Student: The target is the putative lipoprotein LppO from Mycobacterium: MTDPRHTVRIAVGATALGVSALGATLPACSAHSGPGSPPSAPSAPAAATVMVEGHTHTISGVVECRTSPAVRTATPSESGTQTTRVNAHDDSASVTLSLSDSTPPDVNGFGISLKIGSVDYQMPYQPVQSPTQVEATRQGKSYTLTGTGHAVIPGQTGMRELPFGVHVTCP
The starting minibinder is: NPEEMRAMIEILRGLLRRIARRREREGRPEISEGLRIFLEFYLNRYGREFPPDLIREFREVLR

In silico complex, binder last:
Amino acid sequence: MTDPRHTVRIAVGATALGVSALGATLPACSAHSGPGSPPSAPSAPAAATVMVEGHTHTISGVVECRTSPAVRTATPSESGTQTTRVNAHDDSASVTLSLSDSTPPDVNGFGISLKIGSVDYQMPYQPVQSPTQVEATRQGKSYTLTGTGHAVIPGQTGMRELPFGVHVTCP
Amino acid sequence: NPEEMRAMIEILRGLLRRIARRREREGRPEISEGLRIFLEFYLNRYGREFPPDLIREFREVLR
């Protein structure tokens, strides 16, 4: 004969939770729906930097970037659908670029001058002769160009082929 | 100038990766003497300020 289960309860638990809240009020904090891409690193300010023959110069002037339809009959011809035309200069340097909207961008043409002290390198505006001569990448508003160009050096006849780099951030 | 250093790093990173891609497509063509001198100049002058992954890319290209 086992114990009858008559346990007198002396529980003074004053926890009367009359909450059967079946109303599903979902918190809106689960609305992280579509935070697009994570924020990139802060954009660098608009600037243009050139590197030629071990000399580096950041142009202090305004960087102008203008995008308009590509002109197939331009000189040099412009590929893609749209062309971004970059211009920047100061007393020491200038950069002129024509960049397609492809991925990666085509470099239609480029011109670079760099004159600092006794250093004087002039790459007159020139077409890119092959896709391996000059290449560009784009990240956000920035373009990075690397390659070789034909340079005129004062006091020398003919042109020299020199490696160069450009990094430009559009406004 | 930190903005100029960042731009220099991006230019050099682009150049080194361009060389690496060409080597993968075309076997292992040598880099030109002019390009080697250009790369060695920046590595020697500024390499202490470059991130480690960039230094590794330099060494791979210049081997």

Tutor: All structures and binding effects here are computed, and none has been tested experimentally.

Student: What does I11V/I37A/F38R/E57L do to the binder?

Tutor: Predicted affinity increases greatly, making this mutant the incumbent. On helix 1, the smaller Val11 keeps Ile11's contacts with target Met51, Gly165, Val166 and His167. On helix 2, Phe38 lay against target Met51 and Pro163, whereas Arg38 meets Gly54 and His55. Binder Ser32 gains a hydrogen bond to target Glu53. Positions 37 and 57 make no steady contact, and no single change can take the credit.

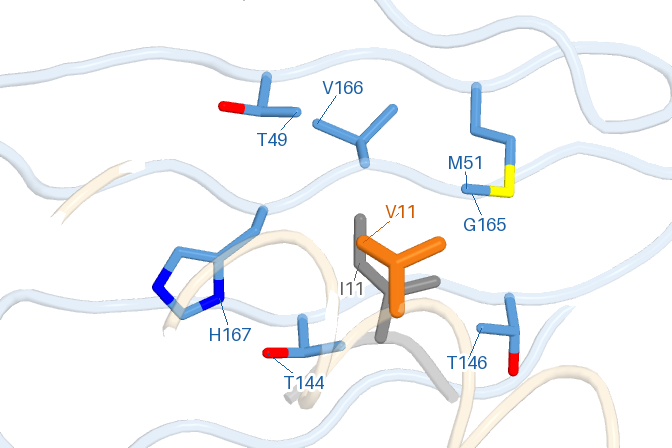
I11V near target Met51, Val166 and His167, with the old side chain gray, the new one orange and target residues blue. The close-ups each come from a single predicted structure, whose polar contacts are dashed; some don't hold up in repeat predictions, and the text doesn't count them.

Student: And V11I/R23Q/E30P/R38F on that incumbent?

Tutor: It scores below the incumbent. Ile11 adds target Thr49, and Phe38 trades target Gly54 and His55 for Met51 and Glu53. Binder Ser32 loses its bond to Glu53, and binder Arg18 its bond to the target Gln133 backbone. Since positions 23 and 30 lack steady contacts, the two reversions are the likelier cause.

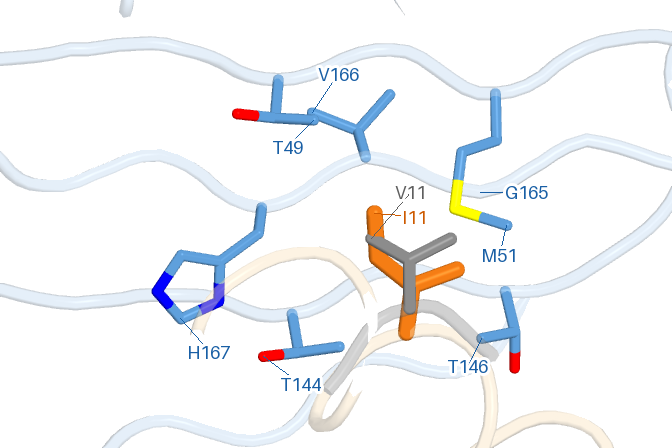
V11I beside target Thr49, Met51 and His167.

Student: What about E4R/R38Y?

Tutor: The calculation strongly disfavors it. Arg4 moves from Glu4's partner, target Thr58, to Thr56, and Tyr38 hydrogen-bonds to the target backbone at Met51 and Gly165. But the binder shifts, losing the same Ser32 and Arg18 bonds, so the new bonds may come at the expense of a better placement.

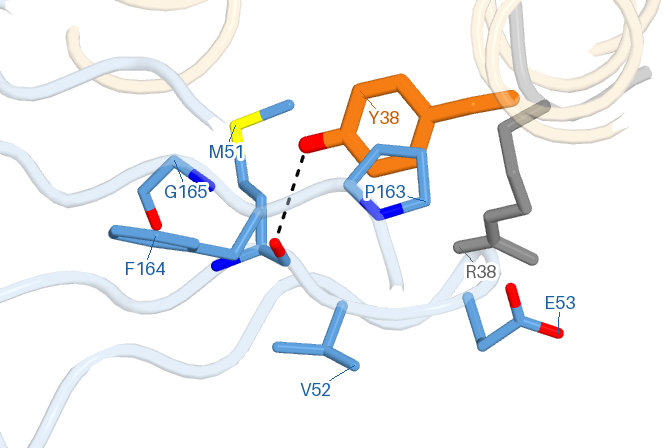
R38Y near target Met51, Pro163 and Gly165, with the old binder laid onto the new pose.

Student: How does L12N/L35K fare?

Tutor: It is expected to hurt badly, and the model finds no reliable placement. Binder Leu12 rested on target Met51, and Leu35 on Glu53. Lysine might seem suited to a glutamate, but replacing both leucines with polar residues probably weakens the nonpolar contact and perhaps the binder's core.

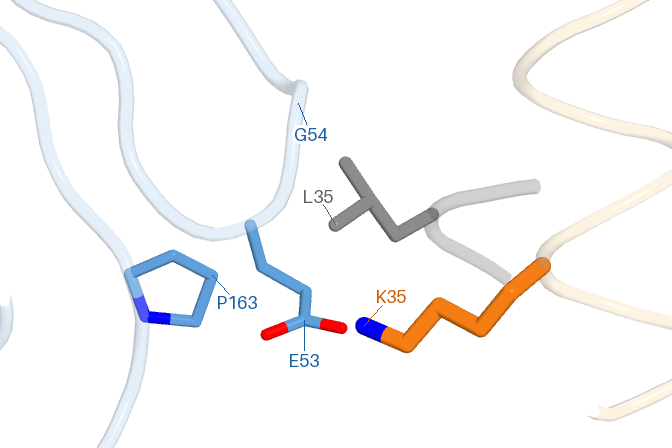
L35K near target Glu53, Gly54 and Pro163, laid onto the earlier pose.

Student: What happens with L15A/R21D?

Tutor: Predicted affinity decreases sharply, and the binding position becomes uncertain. Binder Leu15 only grazed target Met51, Thr146 and Pro163, while Arg21 formed a salt bridge with target Glu135. Aspartate would put like charges together there, and alanine may leave a gap.

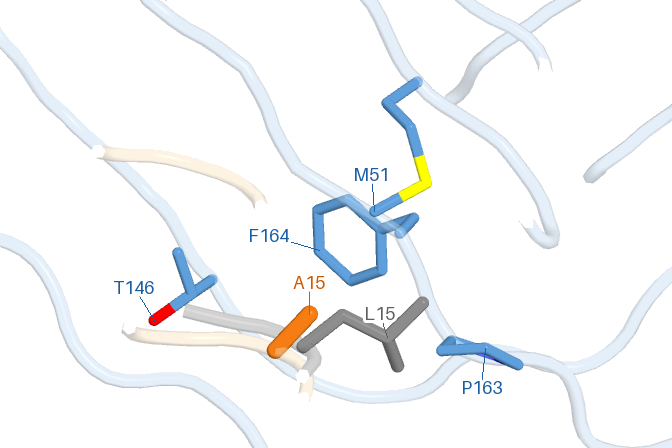
L15A near target Met51, Thr146 and Pro163.

Student: And L12K/L35V?

Tutor: It is computed to be unfavorable. The binder docks differently: Lys12 touches target Leu22 and hydrogen-bonds to Thr25, while Val35 meets target Val19. These replace the leucines' contacts with Met51 and Glu53, suggesting that at least one leucine helps hold the original site.

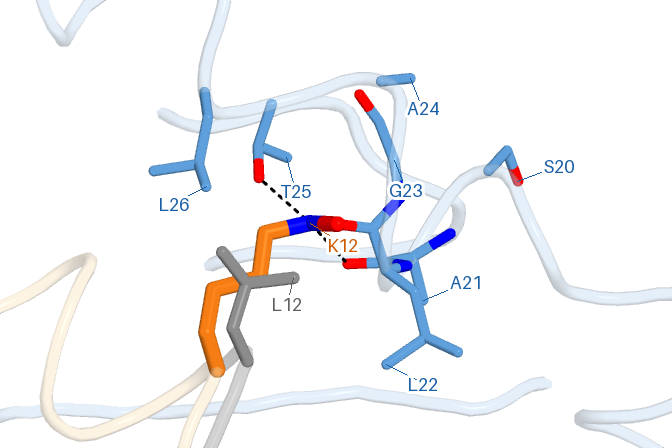
L12K near target Leu22 and Thr25, with the old binder laid onto the new pose.

Student: What if the mutant is L12K/R18Q?

Tutor: It scores far below the incumbent. Lys12 still touches target Met51, but the pose shifts. Binder Arg18 hydrogen-bonded to the backbone of target Thr132 and Gln133 and formed a salt bridge with Glu135. The shorter, neutral Gln18 bonds to Thr146 instead. That looks a poor exchange, though Lys12 may share the blame.

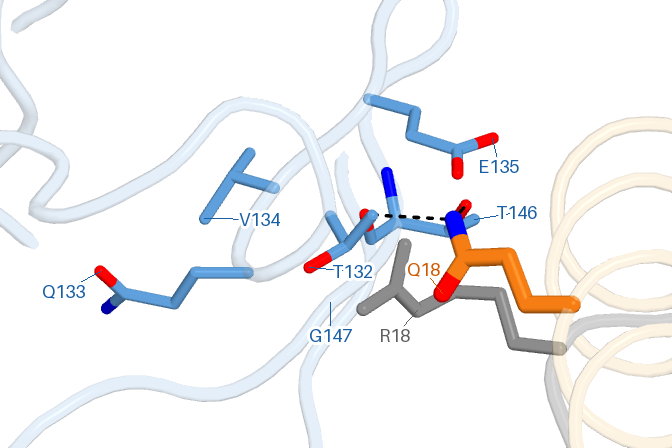
R18Q among target Thr132, Gln133, Glu135 and Thr146.

Student: How about E4P/L15G/R21Y/S32D?

Tutor: It is heavily disfavored, with no dependable docking. Glu4 touched target Thr58, and Leu15 skimmed the Met51 patch. Tyr21 cannot keep the salt bridge to target Glu135, and Asp32 brings negative charge toward target Glu53. Glycine may also loosen helix 1, but these effects cannot be separated.

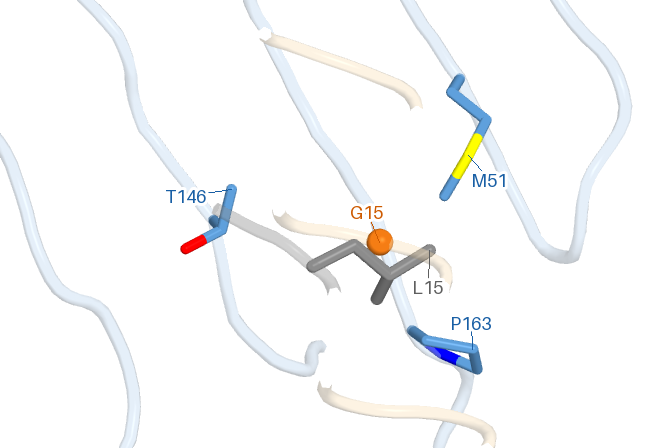
L15G near target Met51, Thr146 and Pro163.

Student: What does E3L/E4Q give?

Tutor: Predicted affinity decreases. Leu3 still touches target Pro45 and Gln4 still touches Thr58, as the glutamates did, so the contacts do not explain it. Losing negative charge, which generally stabilizes the start of a helix, is one possibility.

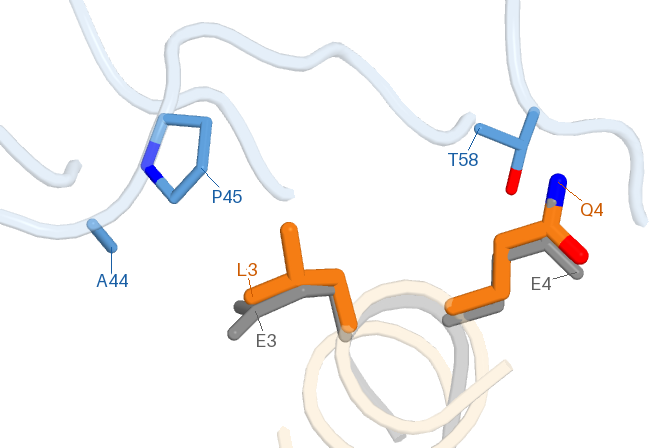
E3L and E4Q beside target Ala44, Pro45 and Thr58.

Student: And G14P/L57M?

Tutor: It is expected to hurt considerably. Pro14 sits against target Thr146, which Gly14 only brushed, while binder Leu35 loses target Glu53. Met57, on helix 3, has no steady contact, like the leucine before it. A proline this far into helix 1 may distort it.

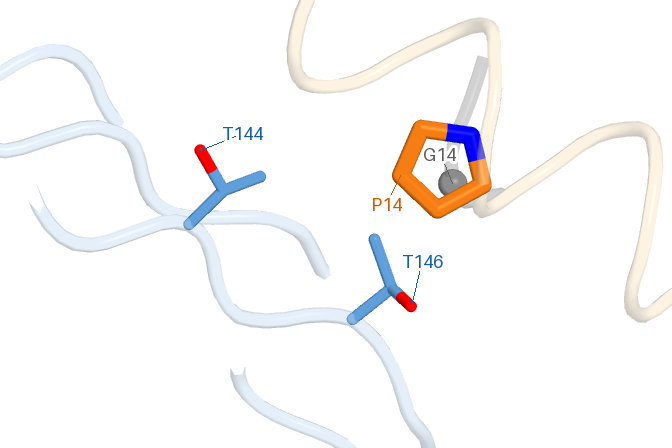
G14P beside target Thr144 and Thr146.

Student: What about A7K/E10L/R18E/L35V?

Tutor: It is computed to be very unfavorable, and no convincing complex emerges. Binder Ala7 fitted against target Thr49 and His167, where lysine may be too large. Glu10's contact with His167 and Leu35's with Glu53 are also at stake, and Glu18 would be expected to repel target Glu135, the arginine's former partner.

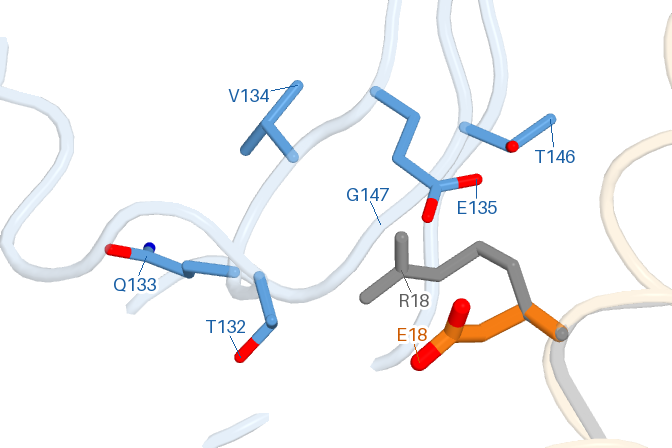
R18E near target Thr132, Gln133 and Glu135, laid onto the earlier pose.

Student: How does E3Q/E10R come out?

Tutor: Far below the incumbent, with its placement unresolved. The glutamates touched target Pro45 and His167, respectively. A long, positive arginine may suit the His167 surroundings poorly, though that change is not isolated.

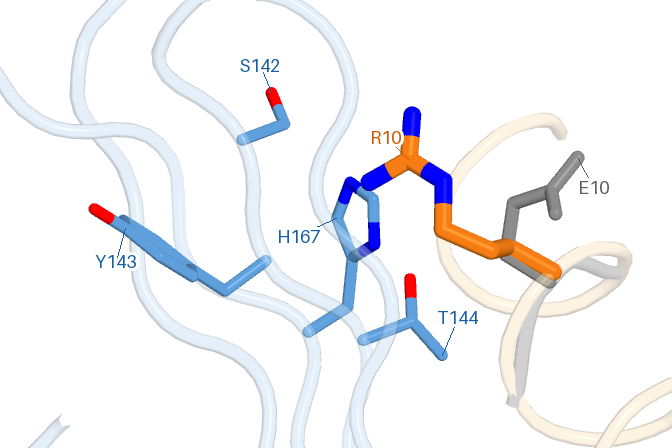
E10R near target Thr144 and His167, laid onto the earlier pose.

Student: And L15V/R38F?

Tutor: Predicted affinity drops steeply, and the model cannot settle on a pose. The mutant gives up Arg38, which lay along target Gly54 and His55, and shortens Leu15 near Met51. Phe38 docked in earlier designs that had Leu15, which casts suspicion on valine, a poorer helix former.

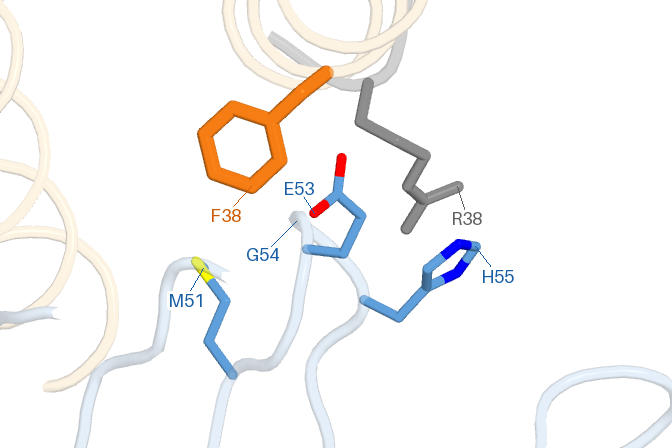
R38F near target Met51, Gly54 and His55, laid onto the earlier pose.

Student: What comes of G14I/L15Q?

Tutor: The calculation disfavors it by a wide margin and yields no trustworthy pose. Isoleucine may crowd target Thr146, which Gly14 just reached, and glutamine puts a polar group near Met51 and Pro163. Leu15 may matter more than its light contacts suggest, although it never changes alone.

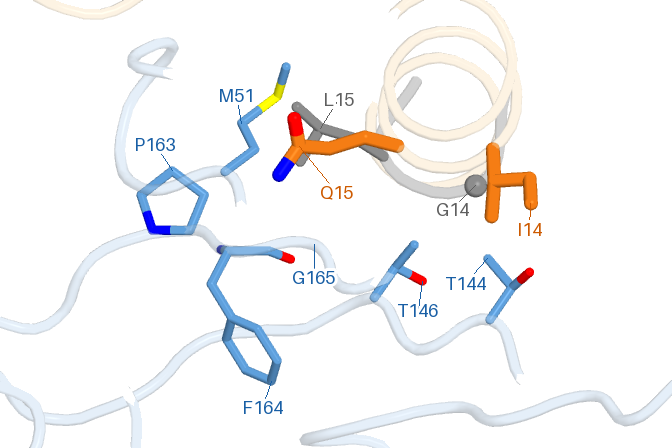
G14I and L15Q near target Met51, Thr146 and Pro163.

Student: What about A20L/E30P?

Tutor: It is strongly favored and becomes the incumbent. Neither position contacts the target steadily, before or after, and the only gain is binder Tyr42 resting against target Thr56. That hardly explains the size. Leucine might stabilize helix 1 and proline stiffen the following loop, though Pro30 also appeared in an earlier disfavored mutant.

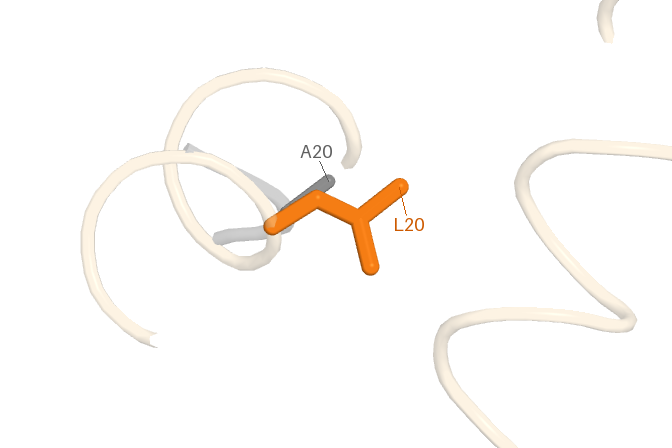
A20L, with no target residue close enough to be drawn.

Student: And E10P/R23Y on top of that?

Tutor: It is expected to help, so both changes carry forward. Pro10 keeps Glu10's contact with target His167 and adds Thr144, while position 23 still has no steady contact. Binder Glu4 regains target Thr56 and a hydrogen bond to the Thr58 backbone, and Met8 regains target Met51, though Tyr42 no longer nestles against Met51 and Thr56. Proline usually strains a helix, but here it may reseat the early turns usefully.

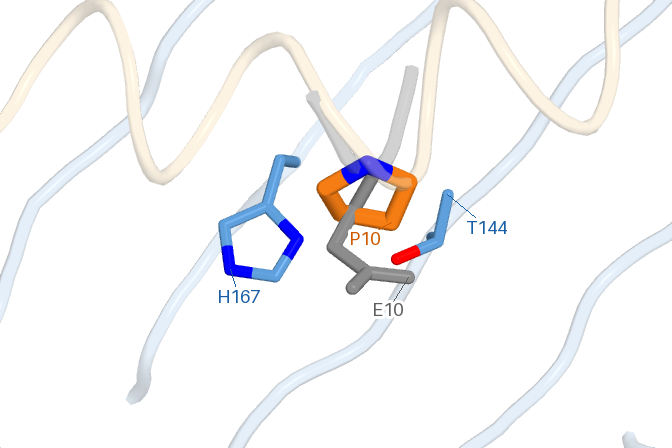
E10P beside target Thr144 and His167.

Student: What does E3D/R21K do?

Tutor: It scores about level with the incumbent, which stays. Asp3 loses a faint contact with target Pro45, and Lys21 only skims Glu135, where arginine made a salt bridge. Both changes preserve charge, which may matter more here than exact contacts.

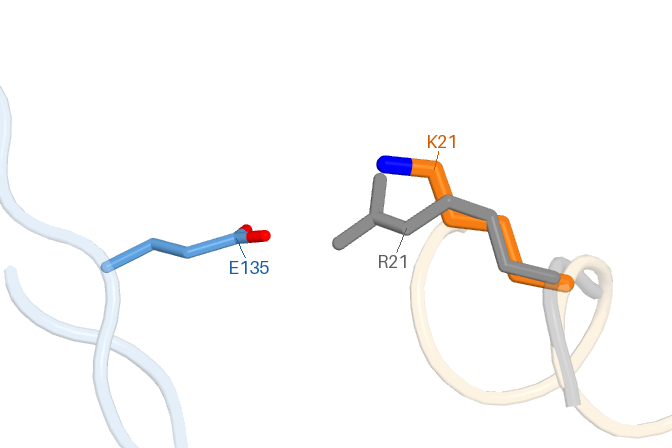
R21K beside target Glu135.

Student: And E4R/P10D/R38F/L57E?

Tutor: It is computed to be highly unfavorable, without a credible binding position. It replaces Glu4, which hydrogen-bonded to target Thr58, Pro10, which rested on Thr144 and His167, and Arg38, which met Gly54 and His55. Leu57 had no steady contact. Any of the changes could contribute.

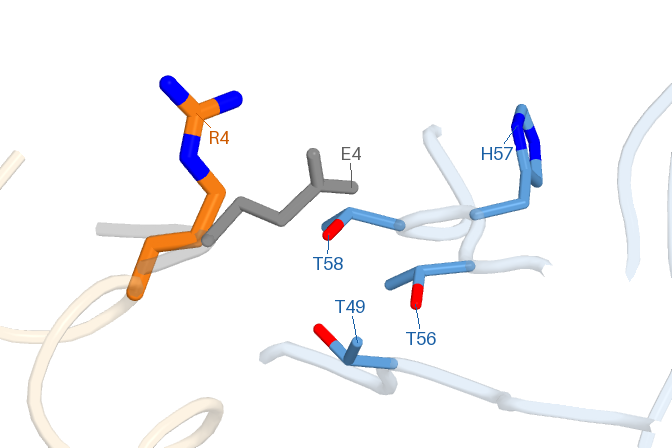
E4R near target Thr56 and Thr58, laid onto the earlier pose.

Student: Which design is best overall?

Tutor: The one carrying E10P/I11V/A20L/R23Y/E30P/I37A/F38R/E57L, which scores far above the start and has a confidently modeled interface: NPEEMRAMIPVLRGLLRRILRRYEREGRPPISEGLRARLEFYLNRYGREFPPDLIRLFREVLR

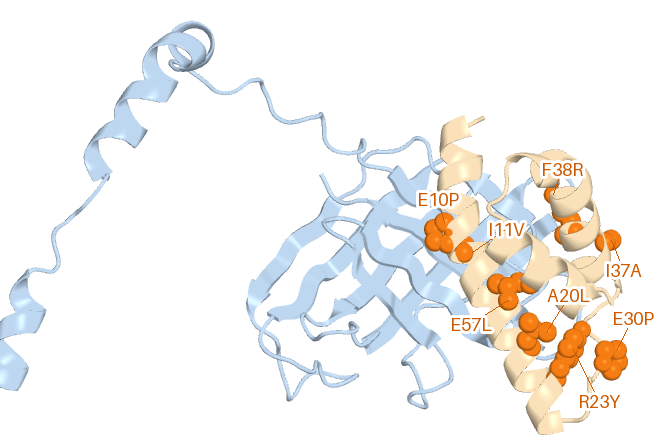
The final complex, target pale blue and binder pale orange, with side chains that differ from the start as orange spheres.

Student: What does this target want from a binder?

Tutor: The predictions favor a helix lying across the target's strands, with compact Ala7, Pro10 and Val11 around target His167, and nonpolar Met8, Leu12 and Leu15 toward Met51. At one end, binder Glu4 hydrogen-bonds to target Thr58. At the other, Arg18 engages Glu135 and the neighboring backbone, supported by a positive residue at binder position 21. Binder Ser32, Leu35, Arg38 and Tyr42 cover the target from Glu53 to Thr56.

They disfavor acids facing Glu135, polar replacements for those leucines, a smaller residue at binder position 15, anything larger than glycine at 14, and aromatic rings at 38. Since every mutant combines changes, these preferences are inferences.